# Design review: a minibinder for peptidyl-prolyl cis-trans isomerase-like 3

An arginine on a strand marks this site on peptidyl-prolyl cis-trans isomerase-like 3, placing a positive charge near an isoleucine and a phenylalanine. The starting design, a 90-residue helical minibinder, meets this surface mainly through its fourth helix. Nothing here has been measured: structures and binding outcomes alike are computed.

Target sequence: MSVTLHTDVGDIKIEVFCERTPKTCENFLALCASNYYNGCIFHRNIKGFMVQTGDPTGTGRGGNSIWGKKFEDEYSEYLKHNVRGVVSMANNGPNTNGSQFFITYGKQPHLDMKYTVFGKVIDGLETLDELEKLPVNEKTYRPLNDVHIKDITIHANPFAQ

Starting binder: GDEEMREGMKRLREEVEEFMKEVKADTELSPDEKIKIAKEILEVMGEVMRSEELMQYFDEDGKFLFDLLSFAVYQLLRKSERAAAAARRQ

In silico complex, binder last:
Amino acid sequence: MSVTLHTDVGDIKIEVFCERTPKTCENFLALCASNYYNGCIFHRNIKGFMVQTGDPTGTGRGGNSIWGKKFEDEYSEYLKHNVRGVVSMANNGPNTNGSQFFITYGKQPHLDMKYTVFGKVIDGLETLDELEKLPVNEKTYRPLNDVHIKDITIHANPFAQ
Amino acid sequence: GDEEMREGMKRLREEVEEFMKEVKADTELSPDEKIKIAKEILEVMGEVMRSEELMQYFDEDGKFLFDLLSFAVYQLLRKSERAAAAARRQ
């Protein structure tokens, strides 16, 4: 199972790990299918660290799961923040997952067992490069010009086009 | 109360931030010593961030600032690991 984020600066194709993170993937795919992420911005972008999105309010304080309530973490010793392009859920501490997610710019092992890894970028790393070099506010790390997820295509096969 | 705990967590972050500035600037610490210190700080910060009890006193901005500090500590660890590895190759 994979999705393509169609962003203002290009496409990012993400494989999601439904077997090891079934509840997280159910939430993410349902939010994609309901157009919940359409128009969301990348509201926090930190070079060398990660880029964060998935809040329809654009403030960093919003977003709900498909169930309308926070849900539990799904850690696995096989799913770590070990490379560029790891996709992981943002949260406000243990078992507070909603809709926000981030994509790593590199290895970030200090995030392991704090955030649920549920996917990886499998195509569109050049789009990630374009995101990483965007100028941001020095204090908030918000891109000076908003960059949107325009819409999302869901694929039944990660190799589908 | 809750306000005192929120202020205490903010002070903890500020104290870690100041300590890390001192460690980073210290020219007498070896790369291996900086590795040990960075690992210990990351473990302590991770324990805080995995605690439901303590995390209830963070607002979104406080959580973000702790993640950013953890990233800075991790960057020091990486730099120190590269320096230690370079020294061993000589």
């Amino acid at each position: 199972m994979s999705v393509t984020l169609h962003t203002d600066v290009g496409d990012i194709k993400i494989e999601v790990f439904c077997e090891r993170t079934p509840k997280t993937c159910e939430n993410f795919l349902a939010l994609c299918a309901s157009n919940y992420y359409n128009g969301c911005i990348f509201h926090r972008n930190i070079k060398g660290f990660m880029v964060q999105t998935g809040d329809p309010t654009g403030t960093g304080r919003g977003g709900n799961s498909i169930w309308g309530k926070k849900f539990e973490d799904e850690y696995s010793e096989y799913l770590k923040h070990n490379v560029r392009g790891v996709v992981s859920m943002a949260n406000n501490g243990p078992n507070t997952n909603g809709s926000q997610f981030f994509i790593t710019y590199g290895k970030q092992p200090h995030l392991d067992m704090k955030y649920t890894v549920f996917g990886k970028v499998i195509d569109g790393l050049e789009t990630l490069d374009e995101l990483e070099k965007l100028p941001v506010n020095e204090k908030t790390y918000r891109p000076l010009n908003d960059v949107h997820i325009k819409d999302i295509t869901i694929h039944a096969n990660p190799f589908a086009q | 109360g809750d306000e005192e705990m929120r202020e205490g967590m903010k002070r903890l972050r500020e104290e870690v931030e100041e300590f890390m500035k001192e460690v980073k600037a210290d020219t007498e610490l070896s790369p291996d010593e900086k590795i040990k210190i960075a690992k210990e700080i990351l473990e302590v910060m991770g324990e805080v961030m995995r605690s439901e009890e303590l995390m209830q006193y963070f607002d979104e901005d406080g959580k973000f600032l702790f993640d950013l500090l953890s990233f800075a500590v991790y960057q020091l660890l990486r730099k120190s690991e590269r320096a230690a590895a370079a020294a061993r190759r000589q």

Each mutant is made from, and compared with, the best design so far, called the baseline.

## F71W

F71W is predicted to improve binding. On binder helix 4, F71 rests against target G48, F49 and Q108. Tryptophan keeps the G48 and F49 contacts, reaches target I46 and hydrogen-bonds to Q108, so its larger ring probably covers this mostly nonpolar patch more fully. The edit is carried forward.

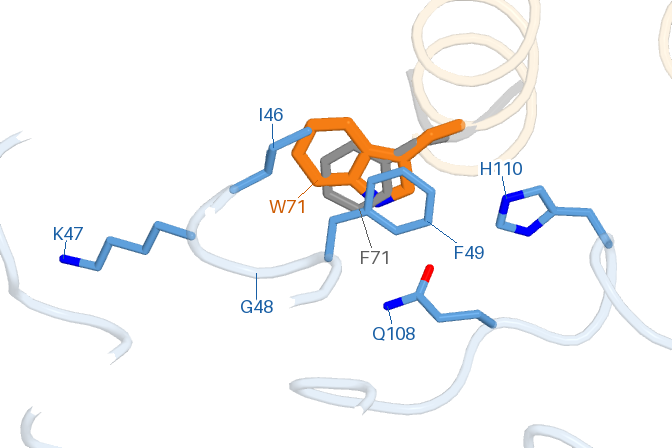
F71W with target I46, K47, G48, F49, Q108 and H110, showing the old side chain in gray, the new one in orange and target residues in blue. Here and below, any dashes link polar atoms that lie close in one sampled model; the text goes by what most predictions agree on, which may be fewer bonds.

## E60R and S70I

With E60R and S70I, both on helix 4, predicted affinity falls sharply. Binder E60 forms a salt bridge with target R44; arginine instead hydrogen-bonds to the backbone of target G60 and touches N92. I70 presses more closely against target H110 than serine does, and the binder shifts. Losing the charge pair is a plausible cost, though neither edit is tested alone.

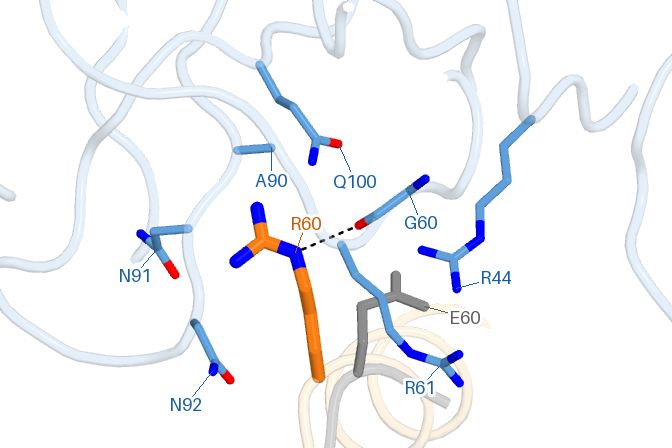
E60R among target residues including R44, G60, R61 and N92.

## E60D and F64Y

The calculation strongly disfavors E60D with F64Y. In the baseline, binder E60 pairs with target R44, while F64, a turn along helix 4, lies against target R44, I46 and Y141. The mutant cannot be placed reliably. A shorter acid may lack reach, or the added hydroxyl may fit poorly.

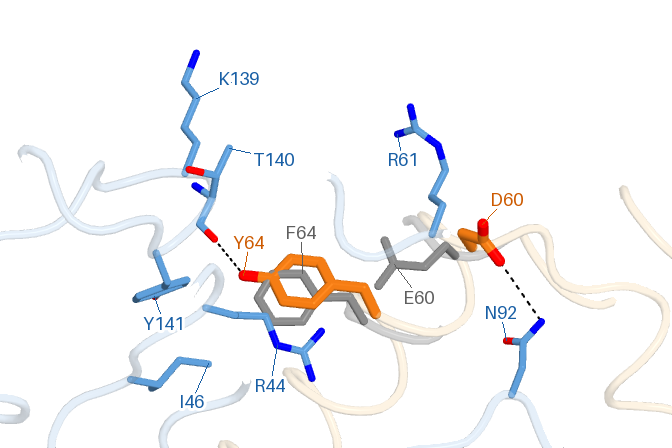
F64Y and E60D, with target residues including R44, I46, R61 and Y141.

## D61Y and D67H

The mutant carrying D61Y and D67H scores far below the baseline. These helix 4 edits replace the acids that form a salt bridge to target R61 and a hydrogen bond to target Y115, respectively. No dependable binding geometry emerges, so lost charge and added bulk both remain possible causes.

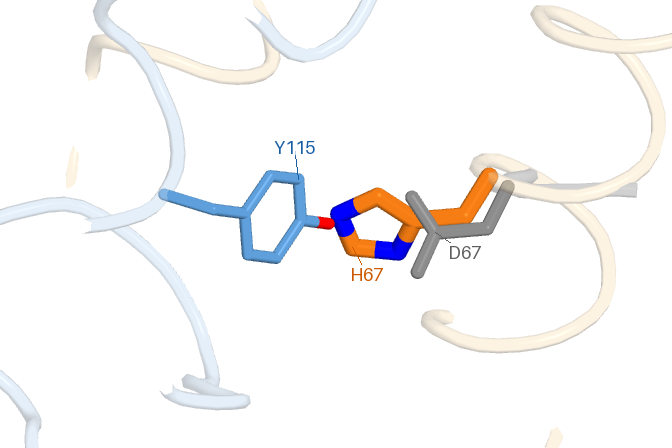
D67H beside target Y115, with the mutant laid onto the earlier design's pose.

## E52K and D67K

Together, E52K and D67K are expected to reduce affinity greatly. Binder E52, on helix 3, normally touches target P94, and D67 hydrogen-bonds to target Y115. Where the lysines would sit is uncertain, but reversing both charges may be a poor match for a site bearing several arginines and lysines.

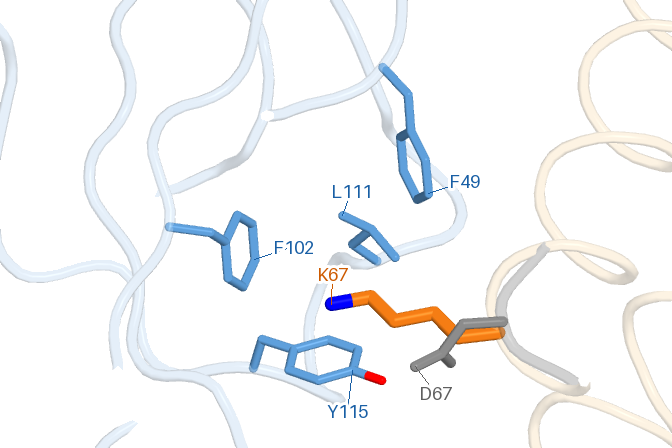
D67K superimposed on the earlier design's pose, with target F49, F102, L111 and Y115.

## L42I and D59N

L42I with D59N is predicted to impair binding severely. Binder L42, on helix 2, only grazes target H110, and loop residue D59 only grazes target N92. The mutant has no reliable placement, and such faint contacts do not explain the loss.

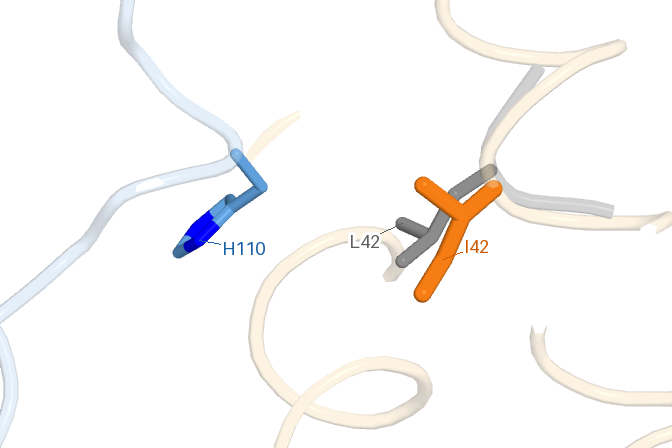
L42I near target H110.

## K21E and D67L

Predicted affinity rises with K21E and D67L. Leucine trades the aspartate's hydrogen bond to target Y115 for packing against both F49 and Y115. Nearby, binder K63 gives up hydrogen bonds to target Y115 and the N91 backbone for one to the N92 backbone. Position 21, on helix 1, makes no lasting target contact in either form, so a nonpolar side chain against the aromatic rings is the likelier explanation, although it is not isolated. Both edits join the baseline.

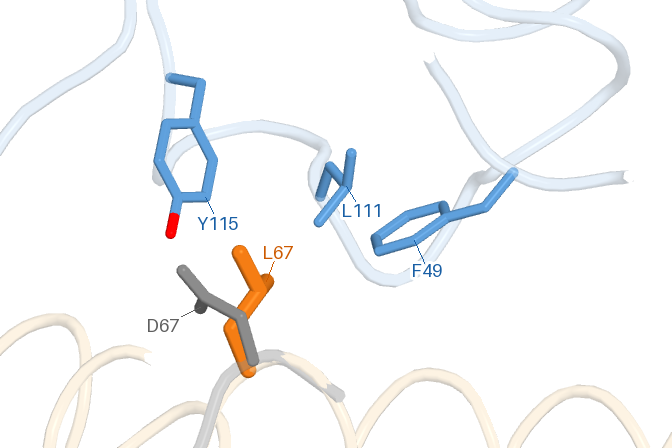
D67L with target F49, L111 and Y115.

## S70A and Y74M

S70A and Y74M together score far below the baseline. On helix 4, binder Y74 lies against target P109 and H110, while S70 just brushes H110. The mutant's position is unresolved. Aromatic rings stack well on proline and histidine, and flexible methionine may be a poor substitute.

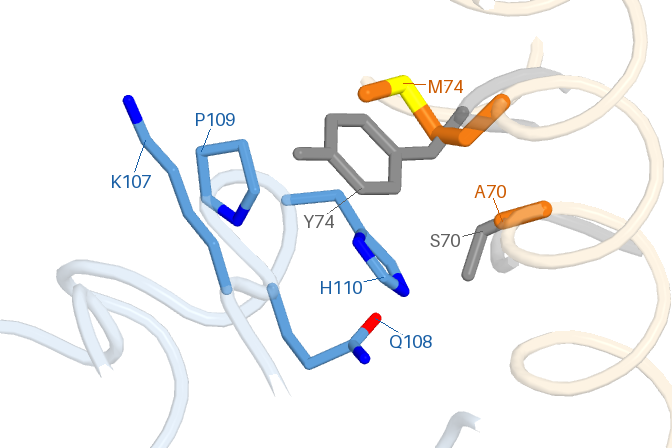
Y74M and S70A with target K107, Q108, P109 and H110.

## E52Q and W71F

E52Q combined with the reversal W71F is disfavored by the calculation. Binder Q52 keeps the contact with target P94. F71 retains target G48 and F49 but touches Q108 in place of I46, which binder L68 now contacts. The result agrees with the earlier preference for tryptophan, though the lost charge at position 52 may contribute.

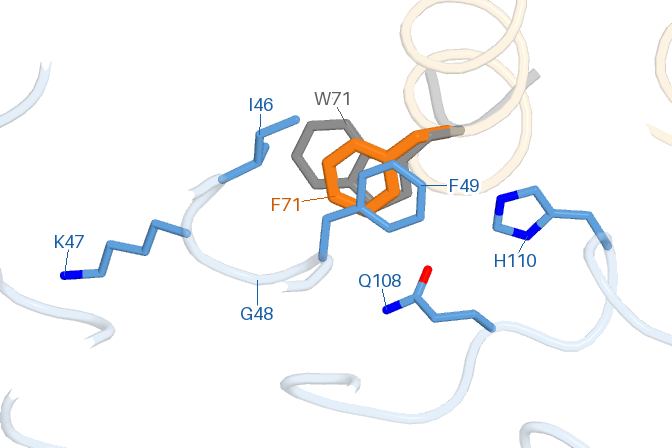
W71F among target residues including I46, G48, F49 and Q108.

## E52P and W71R

With E52P and W71R, predicted affinity drops steeply. Baseline W71 covers target I46, G48 and F49, and E52 touches target P94; the new contacts cannot be assigned with confidence. Arginine would bring charge to a nonpolar patch, and proline could disturb helix 3.

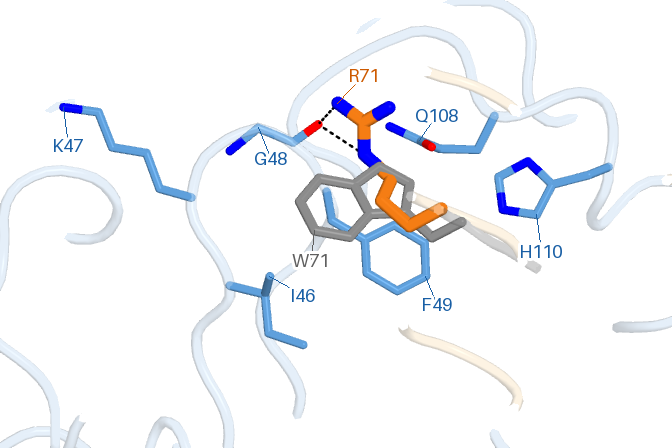
W71R with target I46, K47, G48, F49, Q108 and H110.

## E52D and M55F

The helix 3 pair E52D and M55F is expected to reduce affinity. Binder D52 still touches target P94, but position 55 moves from target G93 and P94 to N92 and G93. Methionine may follow this loop better than a rigid ring does, although the shorter acid could also matter.

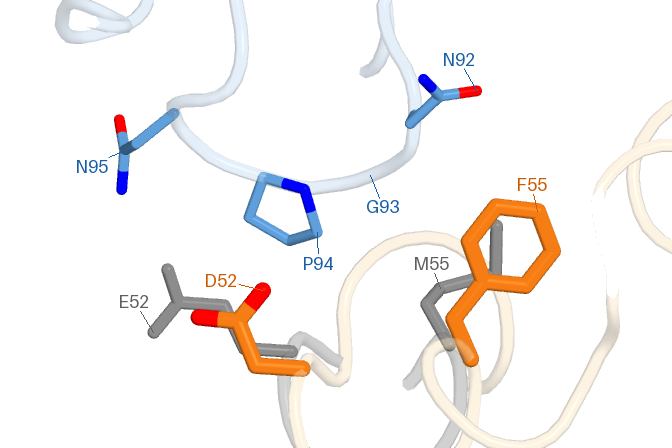
M55F and E52D beside target N92, G93, P94 and N95.

## G46S

G46S scores below the baseline. The binder's glycine, on helix 2, scarcely reaches target K114, whereas serine hydrogen-bonds to it, and binder W71 gains contact with target H110. These added contacts do not explain the result: a new hydrogen bond need not improve predicted binding.

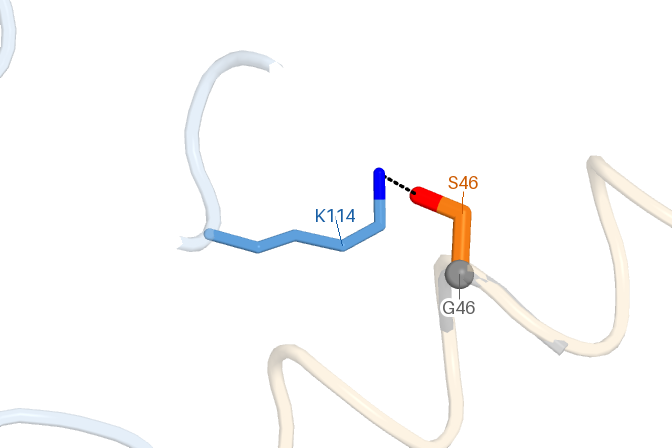
G46S next to target K114.

## S51E and L67A

S51E with L67A is predicted to impair binding greatly. Binder loop residue S51 only skims target P94, while L67 fits against target F49 and Y115. No trustworthy complex is obtained. Alanine is probably too short to span those rings, but an effect of the new glutamate cannot be excluded.

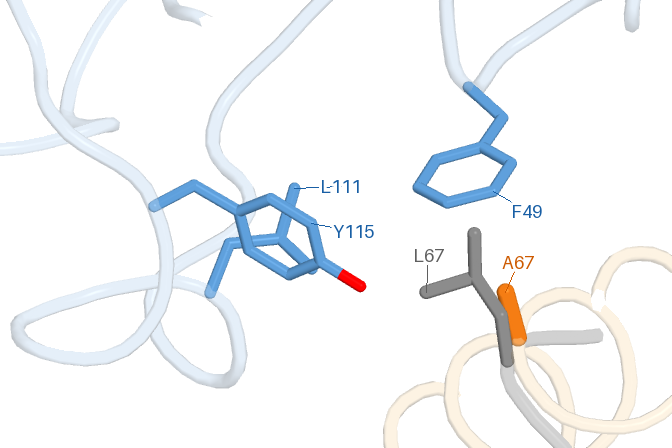
L67A with target F49, L111 and Y115.

## K63A and R78E

The calculation favors K63A with R78E, both on helix 4. Binder K63 leans on target N92 and hydrogen-bonds to its backbone, whereas alanine hardly touches it. R78 has no persistent target contact, and E78 just reaches target K107. Direct contacts do not account for the gain; a less positive binder may better suit this basic site. Both edits are kept.

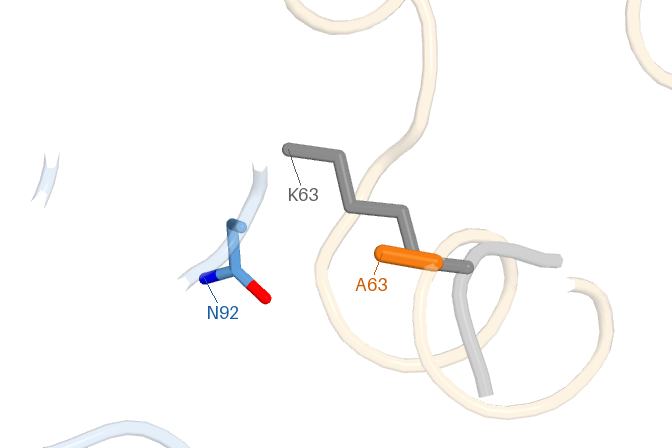
K63A beside target N92.

## F58M and S80A

F58M and S80A leave predicted affinity about the same. Neither binder position, 58 in a loop or 80 on helix 4, engages the target steadily before or after the edits. The baseline stays as it is.

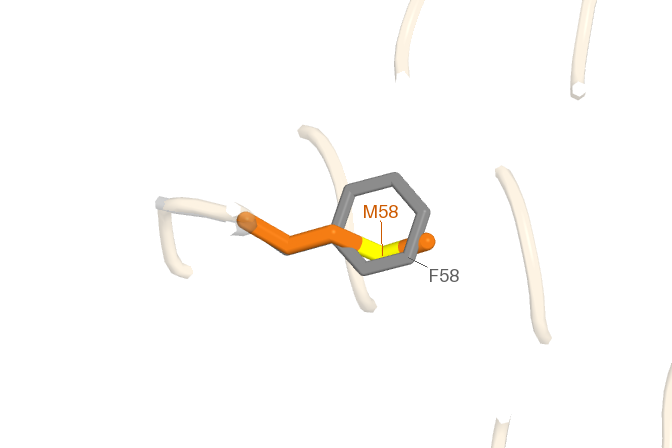
F58M, with no target residue close enough to be drawn.

## F64H and S70T

F64H with S70T is strongly disfavored by the calculation. Binder H64 still lies against target R44 and adds a hydrogen bond to it, but loses the phenylalanine's contacts with target I46 and Y141. T70, like serine, only brushes target H110. Lost nonpolar packing is the likelier cause, though the edits are not separated.

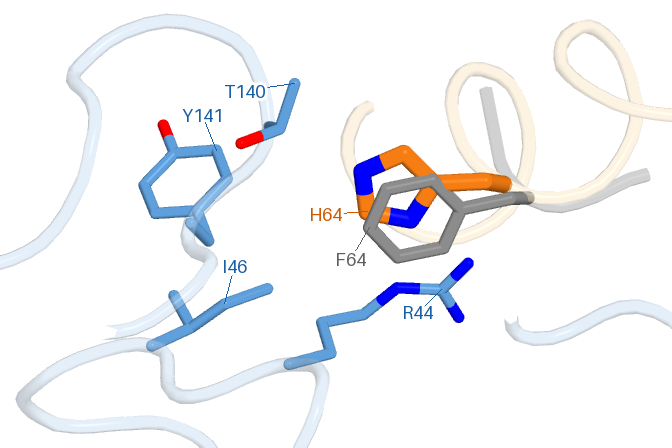
F64H with target R44, I46, T140 and Y141.

## K21E, K63A, D67L, F71W and R78E combined

The best design overall carries these five edits. It scores far above the starting binder, and its interface is modelled with confidence.

Final binder: GDEEMREGMKRLREEVEEFMEEVKADTELSPDEKIKIAKEILEVMGEVMRSEELMQYFDEDGAFLFLLLSWAVYQLLEKSERAAAAARRQ

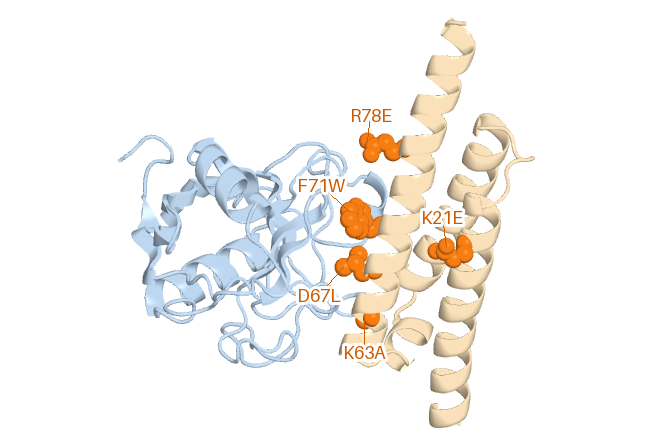
The whole final complex, with the target pale blue, the binder pale orange and side chains that differ from the start as orange spheres.

## What this target wants from a binder

The predictions favor a nonpolar, largely aromatic face on binder helix 4. F64 meets target R44, I46 and Y141; L67 meets F49 and Y115; L68 meets Y141; W71 covers I46, G48, F49 and H110; and Y74 meets P109 and H110. Of these, only tryptophan at 71 is supported by a single-edit comparison. At the edges, binder M49 rests on target K114 and Y115, and M55 on target G93 and P94.

They also favor keeping the acids E60 and D61 near target R61, which forms a salt bridge with D61 in the final model, and shedding positive charge through the K63A and R78E pair.

Disfavored mutants include those that shrink binder L67, replace F64 or Y74, or put basic residues at binder positions 52, 60, 67 or 71, although each of these warnings rests on paired edits. Serine at binder position 46 is disfavored on its own. Overall, the predictions argue against giving up nonpolar packing for an extra hydrogen bond.